The target was an Rv3235 family protein from Cellulomonadaceae.

Target sequence: MAWAPRPVATAAPEPLTDPGDLARAIVVTAVEVLAGARPLGQLVRWLTPELHEHLADRRAAIGPVAGTVRRASARRATVCRVSDDVAEVTVVVHDGRAVRAAAVRLEVHRRRWRASVLEIY

Starting nanobody, numbered sequentially along the chain: QVQLVESGGGVVQAGGSLRLSCAASGSGGRVADWAWYRQAPGNVRRLVAAIDNFIDFTNYEDSVRGRFTISRDNAENTVSLQMNSLKPEDTAIYYCNVESLIGNTGETKDSWGQGTQVTVSS

Predicted structure:
Amino acid sequence: MAWAPRPVATAAPEPLTDPGDLARAIVVTAVEVLAGARPLGQLVRWLTPELHEHLADRRAAIGPVAGTVRRASARRATVCRVSDDVAEVTVVVHDGRAVRAAAVRLEVHRRRWRASVLEIY
Amino acid sequence: QVQLVESGGGVVQAGGSLRLSCAASGSGGRVADWAWYRQAPGNVRRLVAAIDNFIDFTNYEDSVRGRFTISRDNAENTVSLQMNSLKPEDTAIYYCNVESLIGNTGETKDSWGQGTQVTVSS
Repeated sequence: MAWAPRPVATAAPEPLTDPGDLARAIVVTAVEVLAGARPLGQLVRWLTPELHEHLADRRAAIGPVAGTVRRASARRATVCRVSDDVAEVTVVVHDGRAVRAAAVRLEVHRRRWRASVLEIY
Repeated sequence: QVQLVESGGGVVQAGGSLRLSCAASGSGGRVADWAWYRQAPGNVRRLVAAIDNFIDFTNYEDSVRGRFTISRDNAENTVSLQMNSLKPEDTAIYYCNVESLIGNTGETKDSWGQGTQVTVSS
């Protein structure tokens, strides 16, 4: 690690990026995690530690999911940009059985969006 | 300790296409994110495109959106950048970047390639 490249003028997470696209990807993945189709570790860098723990608890409470592997798809996202550092996003998601609503709060951490709240109804 | 080798650069006329490729090697099996950056003469290195290794999420600089496509191949441990409708302002050294997970907290560290020159003539 002797030489580091020049500092890169990368945009802070999401001043030039659509938080709606990210929220859709997080919600689809989270639905599949809760259904037992994907490991929670795939979301680790996109969640606050508190939300990661919350989802782990919810996944454990659901228990083994027998015989059903379902793919989720997001239909749309509605973004409310609360500030430069906070976005609240509503996502319409199909979980393989039904259409559900999800609410996501994204907050900037170390130049990236991270979800701090995720509720699926 | 991830080593990155870029290829596919060269000289092309405006309106043309190039495909960049970057292969990762070494003991870094924990890729979190692949990216391409570029640095034009006299400028800082800037993000062009990024793709998450796990979730379906890509990010593009506005000036390349719709013209460039980032993709990954986990079986070959590679990332590619298809560059279409090239313009003289796309002339730059293009660098492959990988963020690798450190532990299980979501922290990452960067690895960089040596760069490959892309020159778009008018």

Every structure and binding outcome described here was predicted by computation, not measured.

In the first step, the Asp52Gly/Phe54Asp variant was predicted to bind about as strongly as the incumbent, the best design so far. In CDR2, binder Asp52 had formed a salt bridge with target Arg45 and hydrogen-bonded to Trp46, contacts that glycine lost. Asp54, like the phenylalanine, kept a backbone hydrogen bond to target Arg38 and rested against Gln42. A new salt bridge from binder Asp33 to target Arg112 may have compensated for the loss. The starting design remained the incumbent.

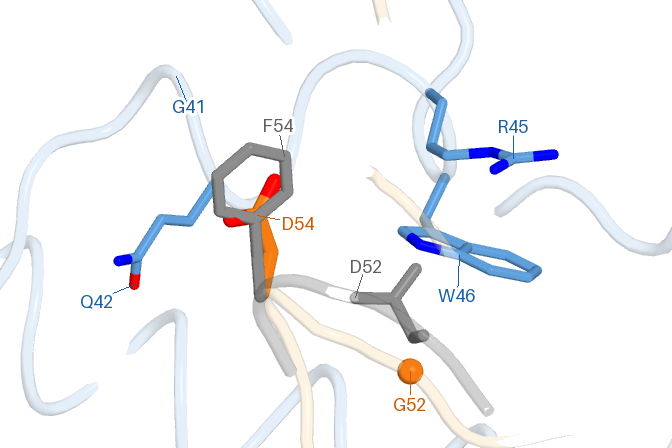
Asp52Gly/Phe54Asp beside target Gln42, Arg45 and Trp46, with old side chains gray, new ones orange and target residues blue. These views use one predicted model apiece and draw its polar contacts as dashes; the discussion ignores those that don't recur across predictions.

When Ile55Phe/Glu107Asp was introduced, the computed verdict was essentially no change. In CDR2, Ile55 had lain against target Ala25, Thr29 and Trp46, and the larger ring exchanged Thr29 for Leu22. CDR3 position 107 only grazed the target with either acid. The binder shifted, giving up Asp52's bonds to target Arg45 and Trp46 while its Asp33 paired with target Arg112. Neither change was kept.

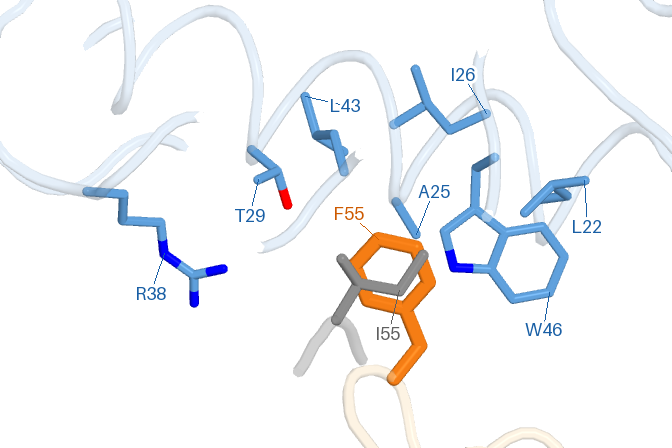
Ile55Phe among target Leu22, Ala25, Thr29 and Trp46.

Asp56Lys/Gly106Glu was predicted to weaken binding greatly, and was discarded. Binder Asp56 in CDR2 had only brushed target Ala25, and Gly106 in CDR3 had just reached target Val44 and Arg45. The variant could not be placed reliably, so contacts offered no explanation. Glycine allows backbone shapes that other residues resist, and CDR3 may have needed one, although the charge reversal at 56 could also have mattered.

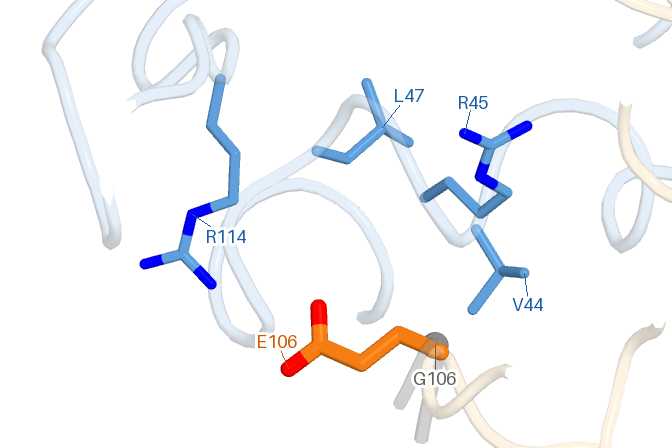
Gly106Glu near target Val44 and Arg45.

With Leu101Val/Gly106Val, the complex was expected to be much less stable. Binder Leu101 in CDR3 had covered target Val44, but neither new valine held a steady contact, and the binder moved. A shorter side chain at 101 and a branched one at 106 plausibly pulled the loop off this patch. The incumbent stayed.

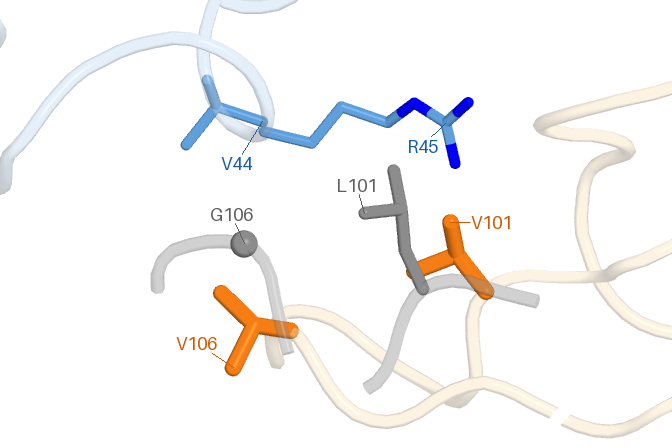
Leu101Val/Gly106Val with target Val44 and Arg45.

Relative to the incumbent, Ile55Leu/Glu99Asp seemed to disfavor the modelled complex. Leu55 still found a hydrophobic home, against target Ala25, Ile26, Leu43 and Trp46. In CDR3, Glu99 had bridged target Arg45 and Arg112, whereas the shorter aspartate paired with Arg6. The binder shifted, and its Asp52 also lost the salt bridge to target Arg45. This suggested that an acid's reach mattered as well as its charge, and the pair was rejected.

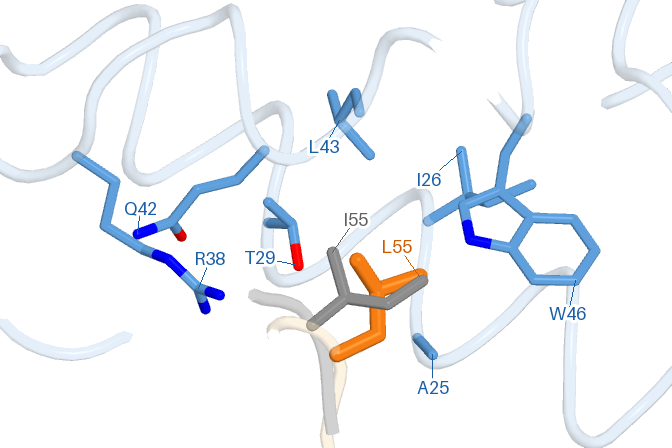
Ile55Leu among target Ala25, Ile26, Thr29, Leu43 and Trp46.

When the binder took on Ile55Phe/Phe57Trp, the predicted result was a large loss of binding. Phe57 in CDR2 had nestled against target Thr17, Asp21, Leu22 and Trp46, sharing the tryptophan with binder Ile55. No dependable arrangement emerged for the variant, which was dropped. Because Phe55 had been tolerated earlier, the likelier cause was Trp57, or crowding between the enlarged neighbors.

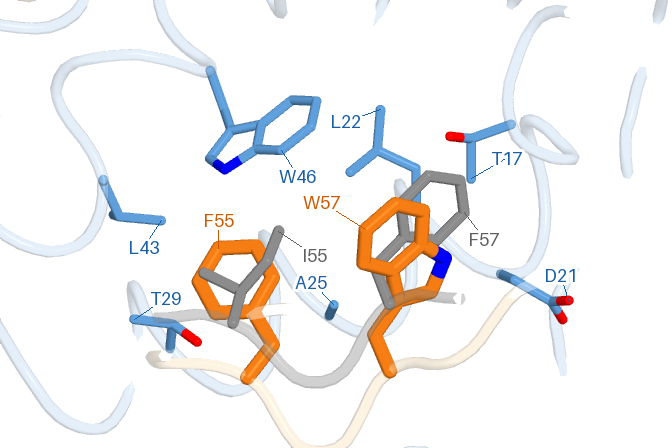
Ile55Phe/Phe57Trp facing target Thr17, Leu22, Ala25 and Trp46.

In the Asn59Gly/Lys109Tyr variant, the computed association was far weaker than in the incumbent. Asn59 in CDR2 had leaned on target Thr17, while glycine merely skimmed Leu16 and the binder changed position. CDR3 residue 109 had no lasting contact before or after. Removing the asparagine may have loosened this edge, but so modest a contact hardly explained the size of the loss. Both changes were left behind.

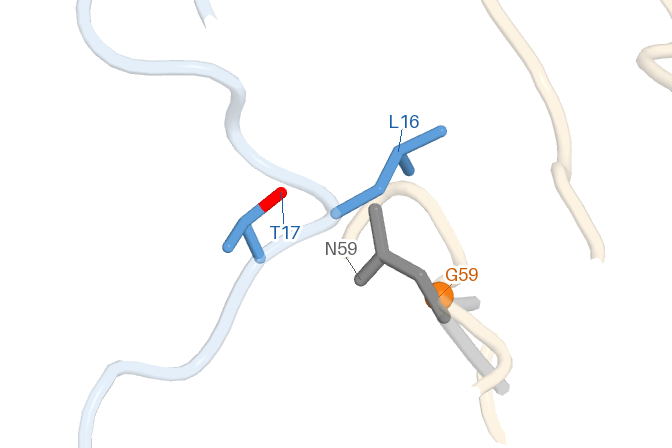
Asn59Gly beside target Leu16 and Thr17.

Introducing Asp56Tyr/Phe57Leu brought no appreciable change in predicted binding. Tyr56 lost the aspartate's faint contact with target Ala25, while Leu57 met the same target residues as phenylalanine: Thr17, Asp21, Leu22 and Trp46. A hydrophobic side chain could apparently fill this site without being aromatic. The incumbent was retained.

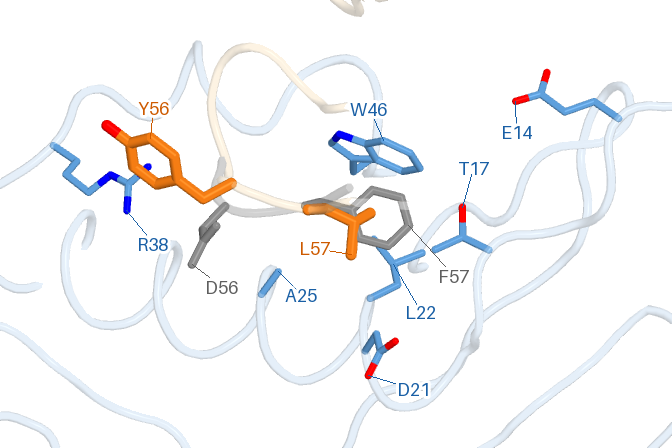
Asp56Tyr/Phe57Leu near target Thr17, Asp21, Leu22, Ala25 and Trp46.

Phe54Asp/Phe57Tyr was predicted to weaken binding, and was not adopted. Asp54 again preserved the contacts with target Arg38 and Gln42. Tyr57 kept the phenylalanine's partners, reached target Ala25 and hydrogen-bonded to Thr17, so the contacts did not account for the decline. One possibility was that the hydroxyl made the side chain too long for a comfortable fit.

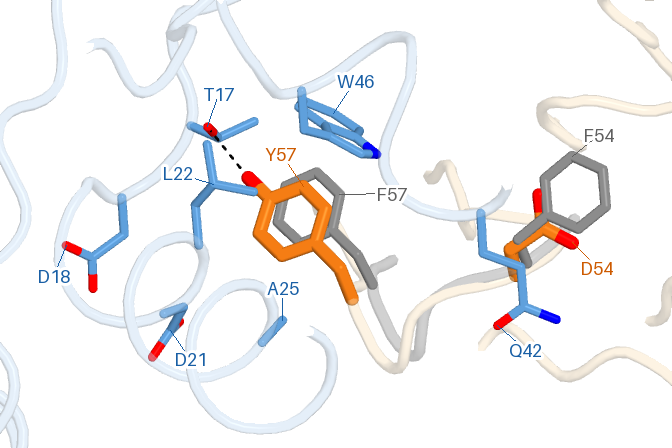
Phe54Asp/Phe57Tyr with target Thr17, Leu22, Ala25, Gln42 and Trp46.

Once the binder acquired Asp52Met/Glu107Trp, the complex was expected to be far less stable, and its geometry became uncertain. Methionine could not reproduce Asp52's polar bonds to target Arg45 and Trp46, and tryptophan replaced an acid that had lightly touched target Arg110. Since the Gly52 variant had coped without those bonds, added bulk at either position, or the combined loss of negative charge, seemed a better explanation. The pair was set aside.

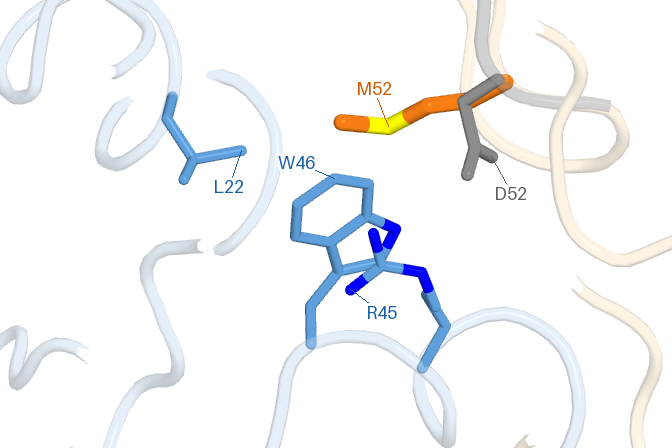
Asp52Met next to target Leu22, Arg45 and Trp46.

Phe57Gln/Gly106Tyr appeared, in the prediction, to disfavor complex formation strongly. Gln57 retained target Thr17 and Leu22 but lost Asp21 and Trp46. Tyr106 reached much further than glycine, meeting target Val44 and Pro49 and hydrogen-bonding to His52. However, the binder shifted, separating its Ala32 from target Arg45 and its Ile55 from target Ala25. The new contacts seemed to come at the expense of the original fit, and the incumbent stood.

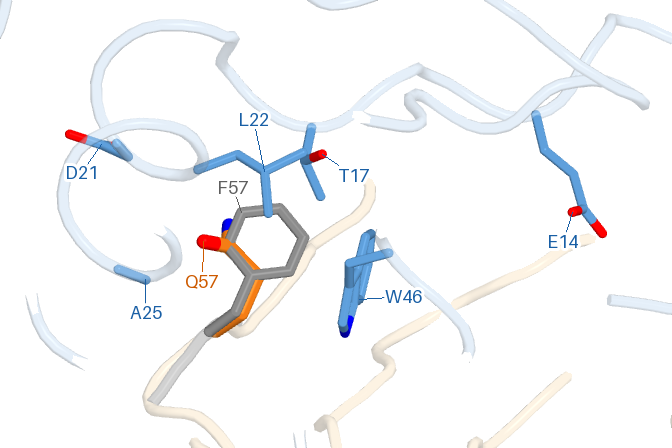
Phe57Gln among target Thr17, Asp21, Leu22 and Trp46.

When the binder took on Phe54Asp/Leu101Tyr, the predicted result was an improvement in binding. Asp54 held the usual contacts with target Arg38 and Gln42. Where Leu101 had met only target Val44, tyrosine also lay against Arg45, a good partner for an aromatic ring. Binder Arg30 in CDR1 gained a hydrogen bond to the backbone of target Gly41. Asp54's earlier appearances made the tyrosine a plausible contributor, though it was never tried alone. This variant became the incumbent.

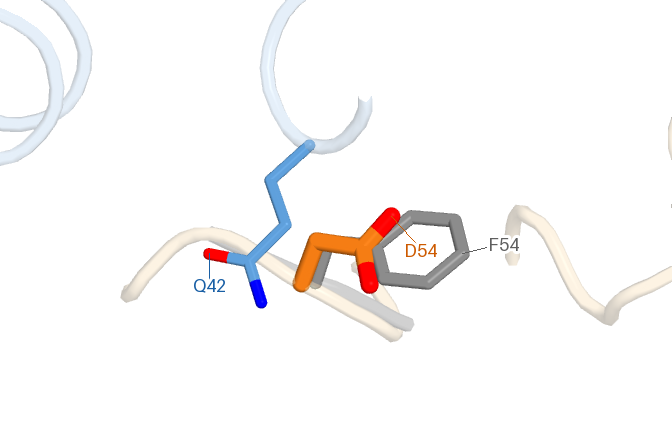
Phe54Asp beside target Gln42.

In the Asn59Asp/Glu99Tyr variant, modelled binding was much weaker than in the new incumbent, and no trustworthy placement was found. Tyrosine removed the charge that had paired binder Glu99 with target Arg45 and Arg112. Aspartate replaced the asparagine resting on target Thr17, and might have been repelled by nearby target Glu14. Either could have done the damage, and neither was kept.

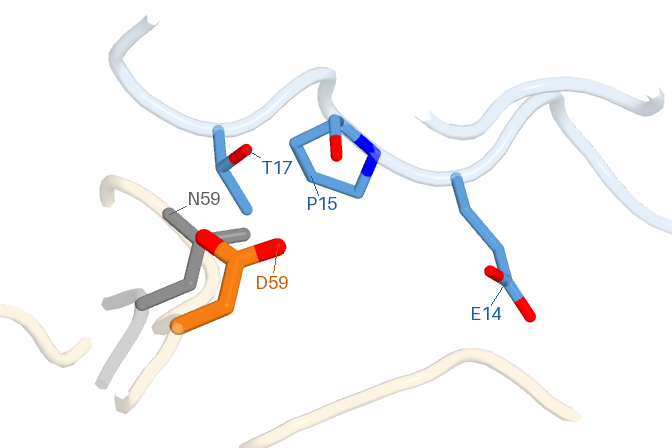
Asn59Asp near target Glu14, Pro15 and Thr17.

When Phe57His/Thr105Asn was introduced, the computed verdict was improvement. His57 preserved the packing against target Thr17, Asp21, Leu22 and Trp46 and added a hydrogen bond to Thr17. In CDR3, Asn105 only brushed target Val44, as threonine had. Binder Asn59 gained a hydrogen bond to the backbone of target Pro15 and framework Tyr37 met target Ala11, while binder Ala32 lost a backbone hydrogen bond to target Arg45. Tyr57 had also bonded to Thr17 without benefit, so any advantage of histidine probably involved its compact ring. Both changes were carried forward.

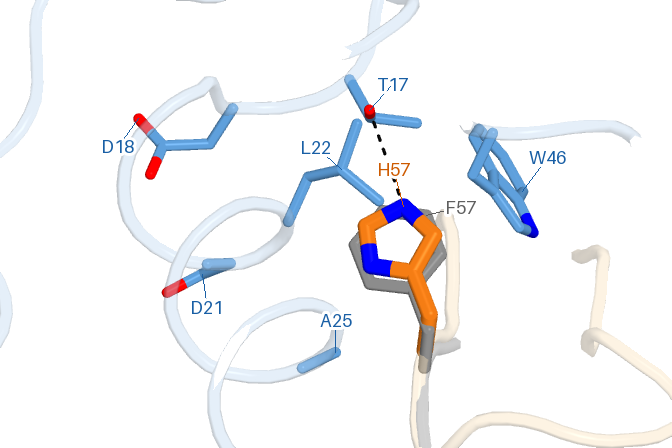
Phe57His among target Thr17, Asp21, Leu22 and Trp46.

Ile55Gly/Gly106Leu was predicted to weaken binding severely, leaving no credible bound arrangement. It stripped away the side chain that had covered target Ala25, Thr29 and Trp46, and added one where glycine had sat near target Val44 and Arg45. Lost hydrophobic packing and a distorted CDR3 were both plausible causes. The incumbent was unchanged.

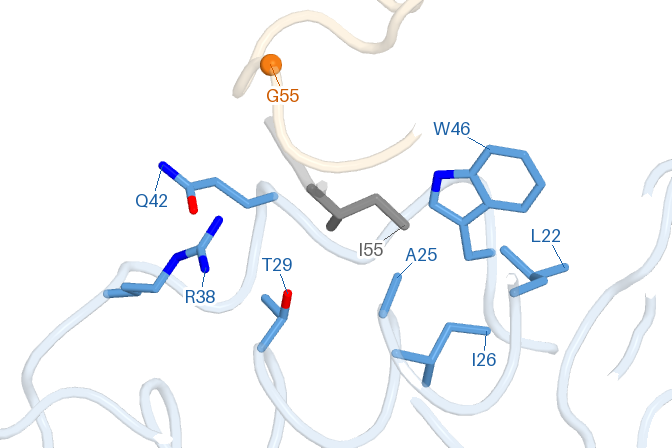
Ile55Gly, overlaid on the incumbent's bound position, with target Ala25, Thr29 and Trp46.

With His57Phe/Glu99Asp, the complex was expected to be much less stable. The restored phenylalanine lost the hydrogen bond to target Thr17 and the contact with Trp46, touching Trp3 and Ala25 instead. Asp99 again left target Arg45 and Arg112 for Arg6. Although it escaped the like charge of target Glu14, that relief apparently did not repay the lost salt bridges. The pair was rejected.

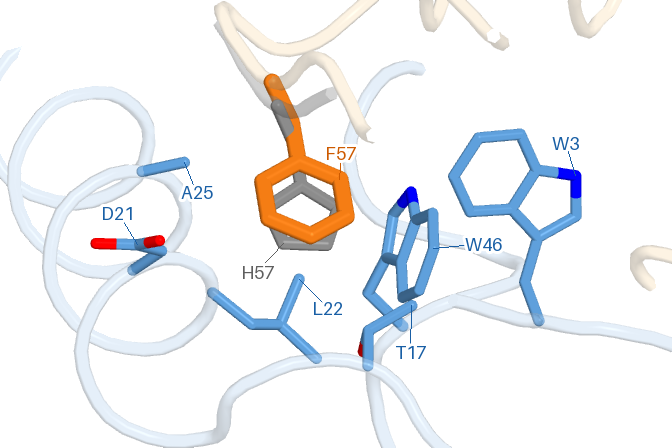
His57Phe with target Trp3, Thr17, Leu22, Ala25 and Trp46.

The best design overall carried Phe54Asp/Phe57His/Leu101Tyr/Thr105Asn. It was predicted to bind far better than the starting nanobody, with a confidently modelled interface.

Final sequence: QVQLVESGGGVVQAGGSLRLSCAASGSGGRVADWAWYRQAPGNVRRLVAAIDNDIDHTNYEDSVRGRFTISRDNAENTVSLQMNSLKPEDTAIYYCNVESYIGNNGETKDSWGQGTQVTVSS

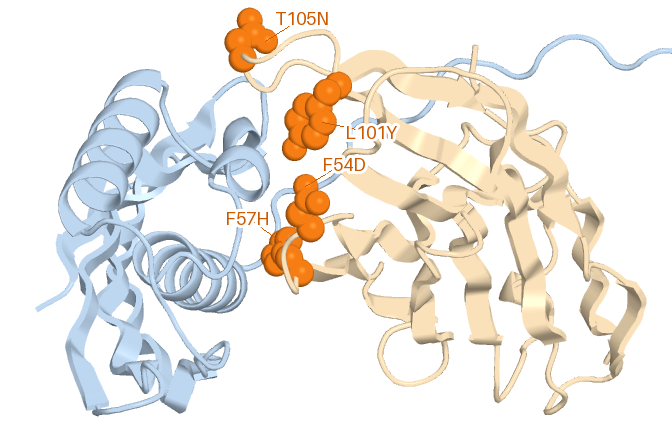
The whole final complex, with the target pale blue, the binder pale orange and side chains that differ from the start as orange spheres.

The predictions favored a binder that surrounded target Arg45 with acids and covered the hydrophobic surface around Trp46. Binder Asp33, Asp52 and Glu99 supplied the charge, with glutamate's length apparently important at 99. Position 55 suited a hydrophobic side chain such as isoleucine, and 57 a compact one, with histidine in the best design. Tyrosine at 101 covered target Val44 and Arg45, while 54 bonded through the backbone and accepted either phenylalanine or aspartate. Binder Asn59 and framework residues Tyr37, Arg45, Arg46, Leu47 and Trp112 held the target loop between Ala11 and Thr17.

The predictions argued against replacing binder Gly106, Glu99 or Asn59, shrinking 55 or 101, adding bulk at 52, and placing tryptophan, tyrosine or glutamine at 57. Because every step paired two changes, these preferences remained inferences about the individual positions.